# Side-chain swaps in a nanobody against Rof

A lone phenylalanine sits on a strand of the target site, with acidic residues on either side and a helix bearing leucines nearby. The target was Rof, a transcriptional antiterminator from Pleurocapsales, and the binder was a 122-residue nanobody.

Target sequence: MSNYTPVSCELYDHLEAIATLKQECSLTYKQENGQWAKARGKIVDVYAADGADWCKLSDDTVIRLDQIEDFESN

Starting nanobody: EVQLQASGGGLVQAGGSLRLSCAASGSDFSIYSAAWYRQSPGKERELVAKSWSGRIYYADSVKGRFTISNDAAKNTVDLQMNSLKPEDTAVYYCNAKVISLSGTNIRIRSVWGQGTQVTVSS

Folding the sequences together gives this model.
């Protein structure tokens, strides 16, 4: 069944599973300055703050989840 | 594969209303966020409305006139546009951030629909 806008806990559950399994992730996201960036690493934290949802990578990169354009885990 | 189809555009007189729909098709996916953008000739594409994680955003130029909503019966994300003005004339595009699973892998992708023309005559 296709789903509209998934609940935030479903996304959190998937990202927490990736962090628990220590999977390597590749992603493309939009920075605050409007430029696209790529990141590769493991997710070490997923949290809510300032009206948004965030993830933190092992290199301390912090990414707002709604700014992710492309994401893959392995 | 996930595809988005936008519809509902057309010609309407100022003060009128239109309802745009964005239908998602495909299998084995979930939508994290959905948004409507518009682009007028000579201008950059701008975000009009966005729904994600139980949150809603509207551009100041459309607040109180436009409403983004889910239509579970039609499996669409709709944009109800009321009190239309000539400056609302644009091509409207829907966008979704989708989550898909392939075995143990998780992928998030941004997917765009084709545009639908909205023309508001004075």
């Amino acid at each position: 069944m296709s789903n509209y806008t998934p609940v935030s806990c479903e996304l959190y559950d998937h990202l927490e599973a990736i962090a628990t399994l220590k999977q390597e992730c590749s992603l493309t996201y939009k920075q605050e300055n409007g430029q696209w960036a790529k990141a590769r690493g493991k997710i070490v934290d997923v949290y809510a703050a300032d009206g948004a949802d965030w993830c933190k990578l092992s290199d301390d990169t912090v990414i707002r989840l709604d700014q992710i354009e492309d994401f893959e885990s392995n | 594969e996930v595809q988005l189809q936008a519809s509902g555009g057309g010609l309407v007189q100022a003060g009128g209303s239109l309802r745009l729909s964005c239908a998602a098709s495909g299998s084995d996916f979930s939508i994290y966020s959905a948004a409507w953008y518009r682009q007028s000739p000579g201008k950059e594409r701008e975000l009009v409305a966005k729904s994600w994680s139980g949150r809603i955003y509207y551009a100041d130029s459309v607040k109180g006139r436009f409403t983004i909503s889910n239509d579970a019966a039609k499996n669409t994300v709709d944009l109800q546009m009321n009190s239309l003005k000539p400056e609302d004339t644009a091509v409207y595009y829907c966008n979704a951030k989708v989550i898909s699973l392939s075995g143990t892998n998780i992928r998030i992708r941004s997917v765009w629909g084709q545009g639908t023309q909205v023309t508001v005559s004075s």

Numbering is sequential along each chain, not an antibody scheme. Nothing was assayed: the structures were predicted, and every outcome was computed from them.

In the starting model, the nanobody's CDR3 paired backbone to backbone with target Glu69, Phe71 and Ser73, while laying side chains against the helix carrying Leu11, His14 and Ile18. CDR1 and CDR2 met target Asp53 and Asp66. Each design was built on, and compared with, the best so far, called the incumbent.

## Design 1: p.Ser30Thr and p.Trp52Val

The pair p.Ser30Thr and p.Trp52Val ranked worse than the start and was dropped. Ser30 in CDR1 had only grazed target Glu10, whereas Trp52 in CDR2 had rested on Asp66. No reliable pose emerged. Losing the broad indole ring seems the likelier cause, but the swaps were not separated.

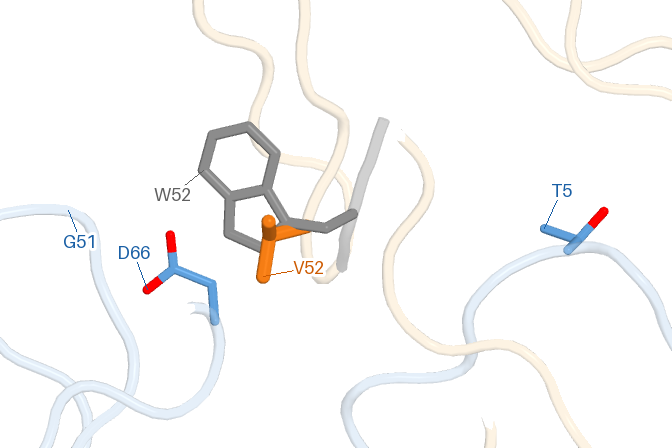
The p.Trp52Val swap near target Thr5, Gly51 and Asp66, with the old side chain gray, the new one orange and target residues blue. Only one of the repeated predictions is pictured each time, with dashes for its possible hydrogen bonds; the description keeps to bonds found in a majority of the models.

## Design 2: p.Ile31Tyr and p.Ile106Arg

Predicted affinity fell with p.Ile31Tyr and p.Ile106Arg, so neither was kept. Ile31 in CDR1 had touched target Tyr4, and Ile106 in CDR3 had lain against His14 and Ile18. The variant could not be placed confidently. Arginine may have been a poor match for that largely nonpolar patch.

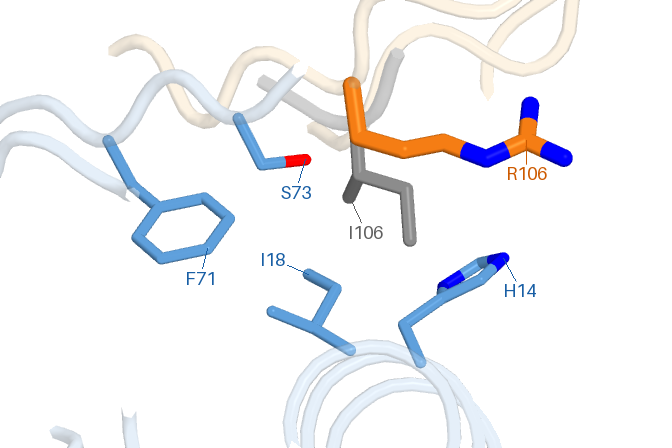
The p.Ile106Arg swap beside target His14, Ile18, Phe71 and Ser73.

## Design 3: p.Ile106Tyr and p.Ile108Asp

Combining p.Ile106Tyr with p.Ile108Asp was predicted to be damaging, and the starting nanobody stayed the incumbent. Both CDR3 isoleucines had faced hydrophobic surface, with Ile108 against target Leu11, Ile68 and Phe71. The new pose was uncertain. Burying aspartate is generally costly, and tyrosine may have been too bulky.

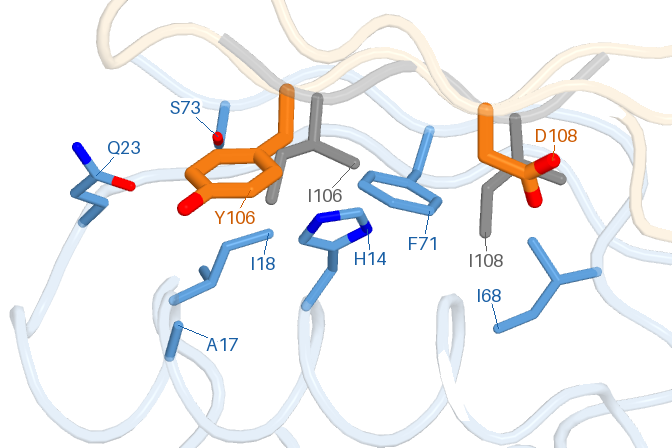
The p.Ile106Tyr and p.Ile108Asp swaps among target His14, Ile18, Ile68 and Phe71.

## Design 4: p.Ile99Ser and p.Ile108Leu

The design carrying p.Ile99Ser and p.Ile108Leu also ranked worse and was discarded. Both original CDR3 side chains had contacted target Leu11, and no dependable pose remained. Serine offers little nonpolar surface and leucine branches differently from isoleucine, so either might have loosened the packing.

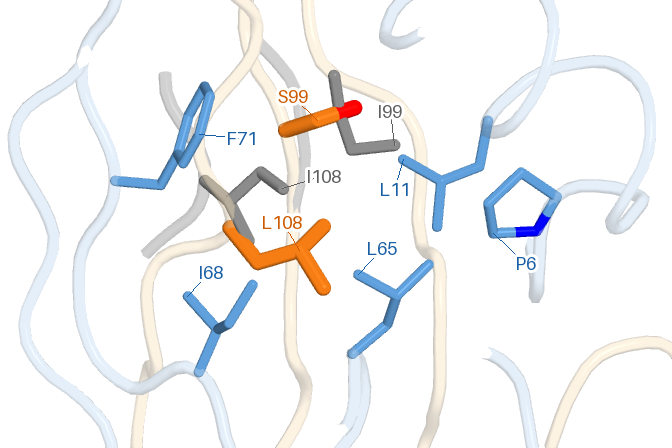
The p.Ile99Ser and p.Ile108Leu swaps, overlaid on the earlier pose near target Leu11, Ile68 and Phe71.

## Design 5: p.Tyr32Lys and p.Arg107Ala

With p.Tyr32Lys and p.Arg107Ala, predicted affinity fell and the incumbent stood. Tyr32 in CDR1 had contacted target Leu11 and Asp66 and hydrogen-bonded to Asp53. Arg107 in CDR3 had formed a salt bridge with Asp70 and leaned on Glu72. Without a trustworthy pose, the loss of the ring could not be distinguished from that of the salt bridge.

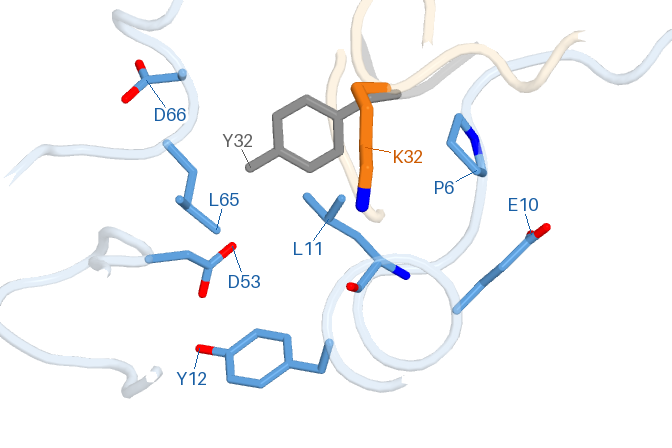
The p.Tyr32Lys swap, overlaid on the earlier pose near target Leu11, Asp53 and Asp66.

## Design 6: p.Arg107Trp

On its own, p.Arg107Trp was predicted to be damaging and was rejected. The model gave no confident placement. Tryptophan cannot reproduce arginine's salt bridge to target Asp70, which suggested that this acidic side of the strand preferred a positive partner to an aromatic one.

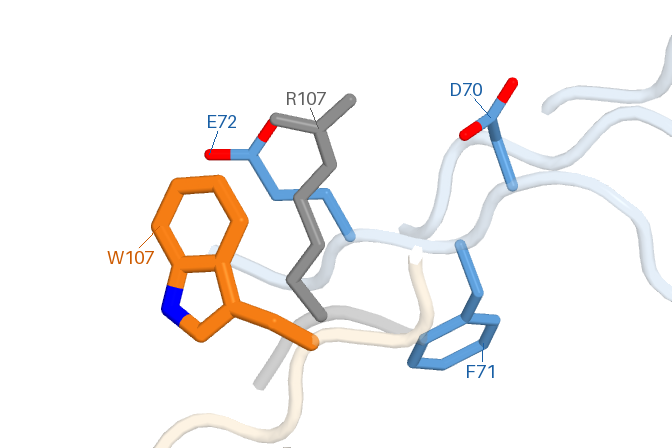
The p.Arg107Trp swap beside target Asp70, Phe71 and Glu72.

## Design 7: p.Ile99Phe and p.Leu101Val

The CDR3 swaps p.Ile99Phe and p.Leu101Val ranked far better, and together became the incumbent. Where Ile99 had touched target Leu11, Phe99 covered Glu10 too, while Val101 retained leucine's contact with His14. The larger ring plausibly covered the helix more fully, though this design could not divide the credit.

The pose also shifted. Binder Tyr32 reached target Val7, and binder Lys50 traded its Asp66 salt bridge for hydrogen bonds to Thr5 and the Asn3 backbone.

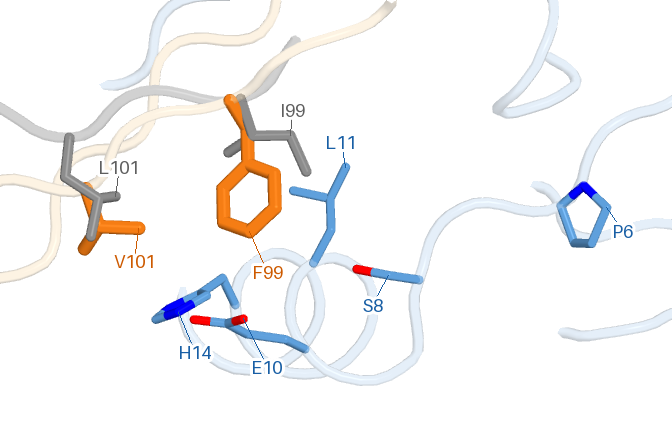
The p.Ile99Phe and p.Leu101Val swaps against target Glu10, Leu11 and His14.

## Design 8: p.Tyr32Arg and p.Tyr57Lys

Predicted affinity fell sharply with p.Tyr32Arg and p.Tyr57Lys, and both were dropped. Tyr32 had been resting on target Val7 and Leu11, and Tyr57 in CDR2 on Ser2. No reliable pose was found. As in design 5, a positive charge at 32 may have suited its nonpolar neighbors poorly, but both designs included another swap.

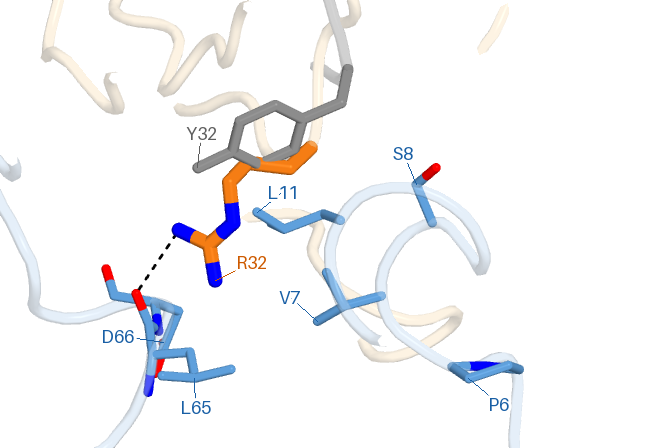
The p.Tyr32Arg swap near target Val7, Leu11 and Asp66.

## Design 9: p.Phe99Val

The single swap p.Phe99Val ranked worse, so phenylalanine stayed. Valine still touched target Leu11 but no longer reached Glu10. The pose moved, restoring the salt bridge from binder Lys50 to target Asp66 at the expense of contacts with Asn3 and Thr5. Hydrophobicity alone was apparently not enough at 99, and size seemed to matter too.

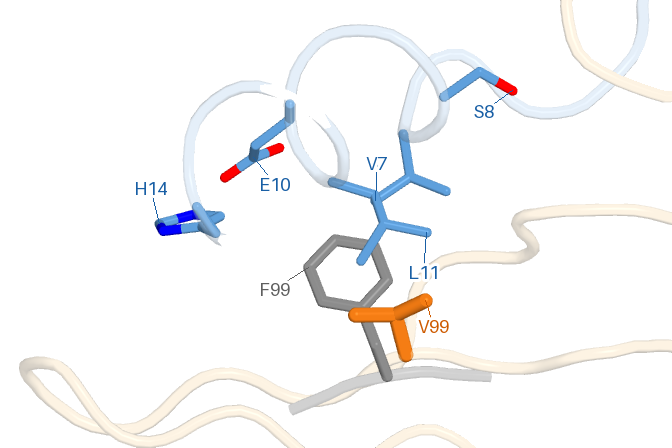
The p.Phe99Val swap beside target Glu10, Leu11 and His14.

## Design 10: p.Asn105Phe and p.Ser110Met

Together, p.Asn105Phe and p.Ser110Met were predicted to be tolerated, but brought no clear gain and were not adopted. In CDR3, Asn105 had hydrogen-bonded to target Gln23 and touched Ser73 and Asn74, whereas Phe105 lay on Glu72. Met110 preserved the backbone hydrogen bond to Glu69, which needs no particular side chain. Binder Arg107 switched from target Asp70 to Glu72, and binder Arg109 bridged to both, perhaps offsetting the losses.

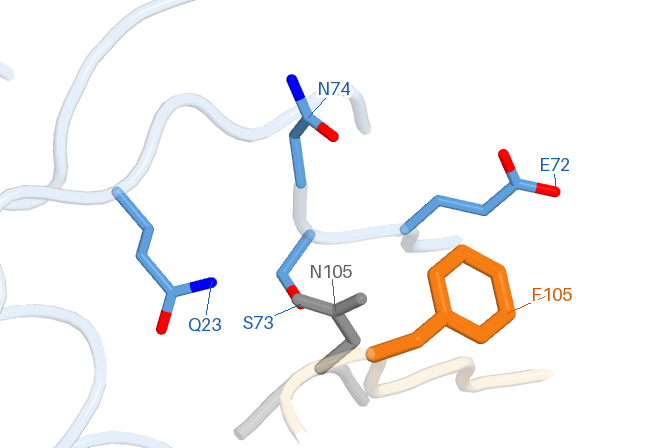
The p.Asn105Phe swap near target Gln23, Glu72, Ser73 and Asn74.

## Design 11: p.Phe99Gly

By itself, p.Phe99Gly ranked far worse and was discarded. Glycine left no side chain to cover target Glu10 and Leu11, and the pose became uncertain. The order of phenylalanine, then valine, then glycine supported a need for nonpolar bulk here, although glycine's flexibility may also have hurt.

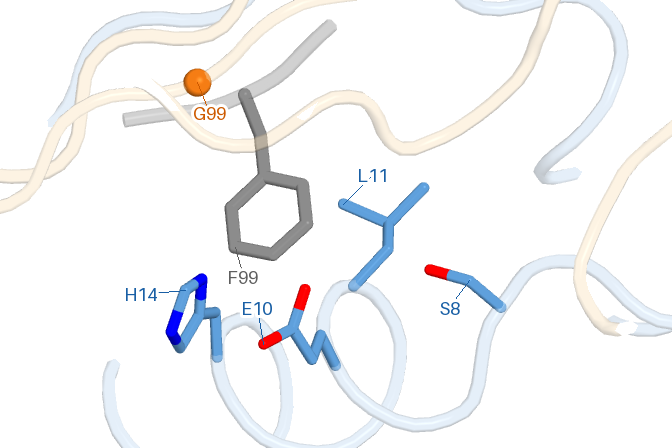
The p.Phe99Gly swap beside target Glu10, Leu11 and His14.

## Design 12: p.Lys50Thr

Predicted affinity was essentially unchanged by p.Lys50Thr, and the incumbent kept its lysine. That CDR2 residue had hydrogen-bonded to target Asn3 and Thr5, whereas threonine made no consistent contact. The pose adjusted, with binder Trp52 moving from target Thr5 and Pro6 onto Asp53 and Asp66. The lysine's bonds therefore looked replaceable.

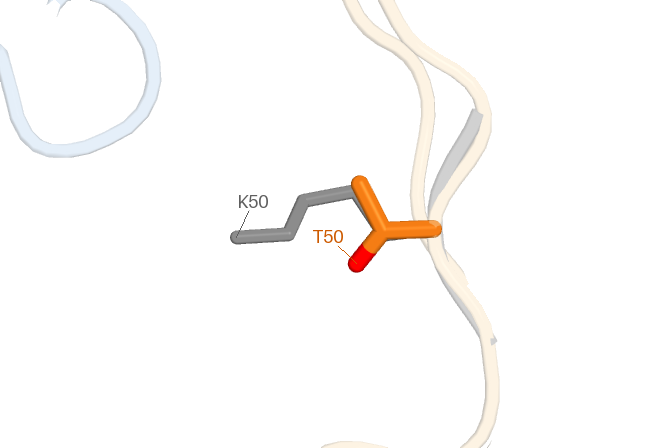
The p.Lys50Thr swap, with the old binder overlaid on the new pose and no target residue close enough to draw.

## Design 13: p.Thr104Ala and p.Ile108Val

Trimming CDR3 with p.Thr104Ala and p.Ile108Val ranked worse, and neither swap was retained. Thr104 had contacted target Leu21 and hydrogen-bonded to Gln23, but alanine only brushed them. Val108 kept isoleucine's contacts with Leu11 and Phe71, including the backbone bond to Phe71. The visible loss was at 104, though valine may also have filled its space less well.

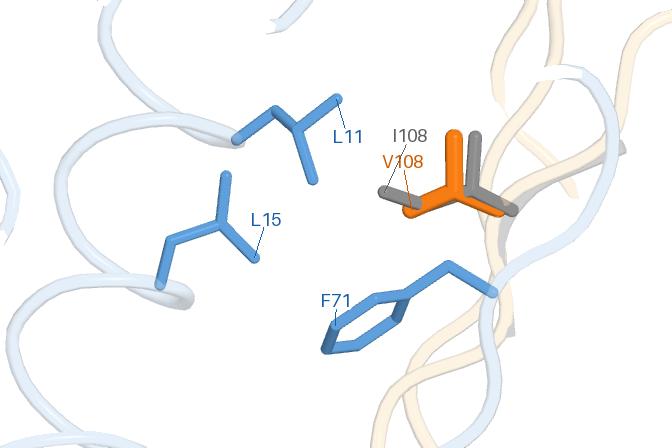
The p.Ile108Val swap against target Leu11, Leu15 and Phe71.

## Design 14: p.Tyr32Phe and p.Ile106Leu

Predicted affinity rose with p.Tyr32Phe and p.Ile106Leu, making this the new incumbent. Phe32 stayed on target Leu11 and exchanged Val7 for Leu65. Leu106 exchanged His14 for Leu11 while keeping Leu15, Ile18, Phe71 and its backbone bonds to Ser73. The pose shifted, and binder Lys50 regained its Asp66 salt bridge, albeit near the like charge of target Arg64. Better nonpolar packing was a plausible explanation, but neither swap was tested alone.

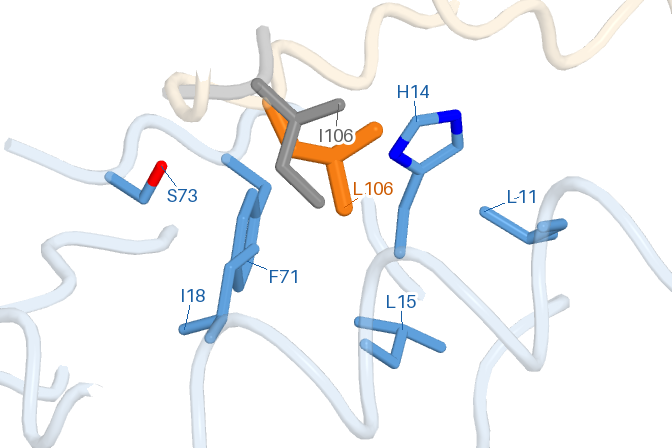
The p.Ile106Leu swap among target Leu11, Leu15, Ile18 and Phe71.

## Design 15: p.Trp52Lys and p.Arg109Ile

The pair p.Trp52Lys and p.Arg109Ile was predicted to be severely damaging and was dropped. Trp52 had lain on target Asp66, while Arg109 in CDR3 had only skimmed Glu69 and Asp70. No confident pose survived, even though lysine might seem a natural partner for aspartate. As in design 1, the ring may have been missed, but losing arginine's charge could also have contributed.

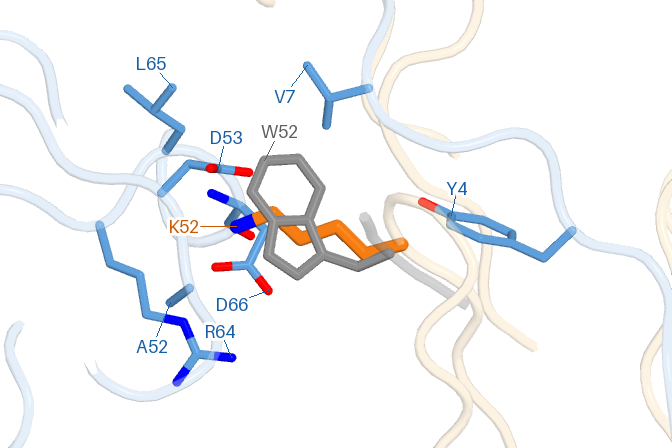
The p.Trp52Lys swap, overlaid on the earlier pose near target Asp53, Arg64 and Asp66.

## Design 16: p.Ser33Val

The CDR1 swap p.Ser33Val was predicted to be advantageous and was kept. Serine had scarcely reached target Asp66, whereas valine packed against it, and binder Lys97 gained contact there too. Valine probably filled a small gap, suggesting that even a charged residue can offer useful packing surface.

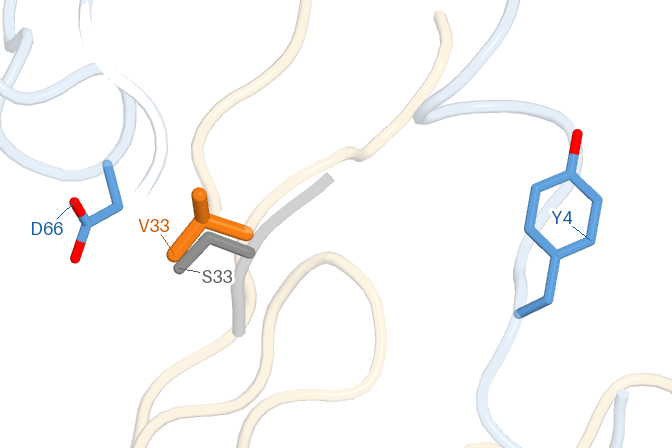
The p.Ser33Val swap near target Tyr4 and Asp66.

## What the predictions favor against Rof

Design 16 was the best overall, ranking far better than the start with a confidently predicted interface. It carried p.Tyr32Phe, p.Ser33Val, p.Ile99Phe, p.Leu101Val and p.Ile106Leu.

Final nanobody: EVQLQASGGGLVQAGGSLRLSCAASGSDFSIFVAAWYRQSPGKERELVAKSWSGRIYYADSVKGRFTISNDAAKNTVDLQMNSLKPEDTAVYYCNAKVFSVSGTNLRIRSVWGQGTQVTVSS

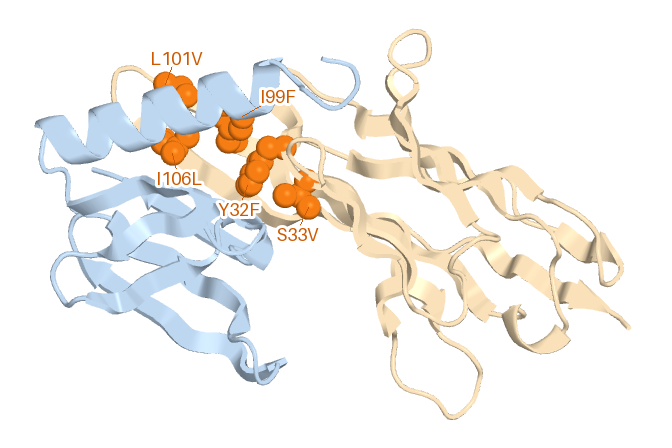
The final complex, with the target pale blue, the binder pale orange and the side chains that differ from the start as orange spheres.

The predictions favored nonpolar cover for target Leu11, Leu15, Ile18 and Phe71. On the binder, that meant aromatic rings at 32 and 99, leucine at 106 and isoleucine at 108, with the CDR3 backbone paired to target Glu69, Phe71 and Ser73. The evidence was most direct for Phe99.

Around this core, the best model matched binder Arg55, Lys97 and Arg107 to target Asp53, Glu69 and Asp70, respectively, although only Arg107 was tested. Target Asp66 was best served by packing from binder Val33 and Trp52. Binder positions 50, 105 and 110 appeared more forgiving.

The predictions argued against shrinking binder residue 99 or removing the charge at 107. Less certainly, because those swaps came in pairs, they also disfavored charges at 32, 106 or 108, trimming Thr104 and giving up the ring of Trp52.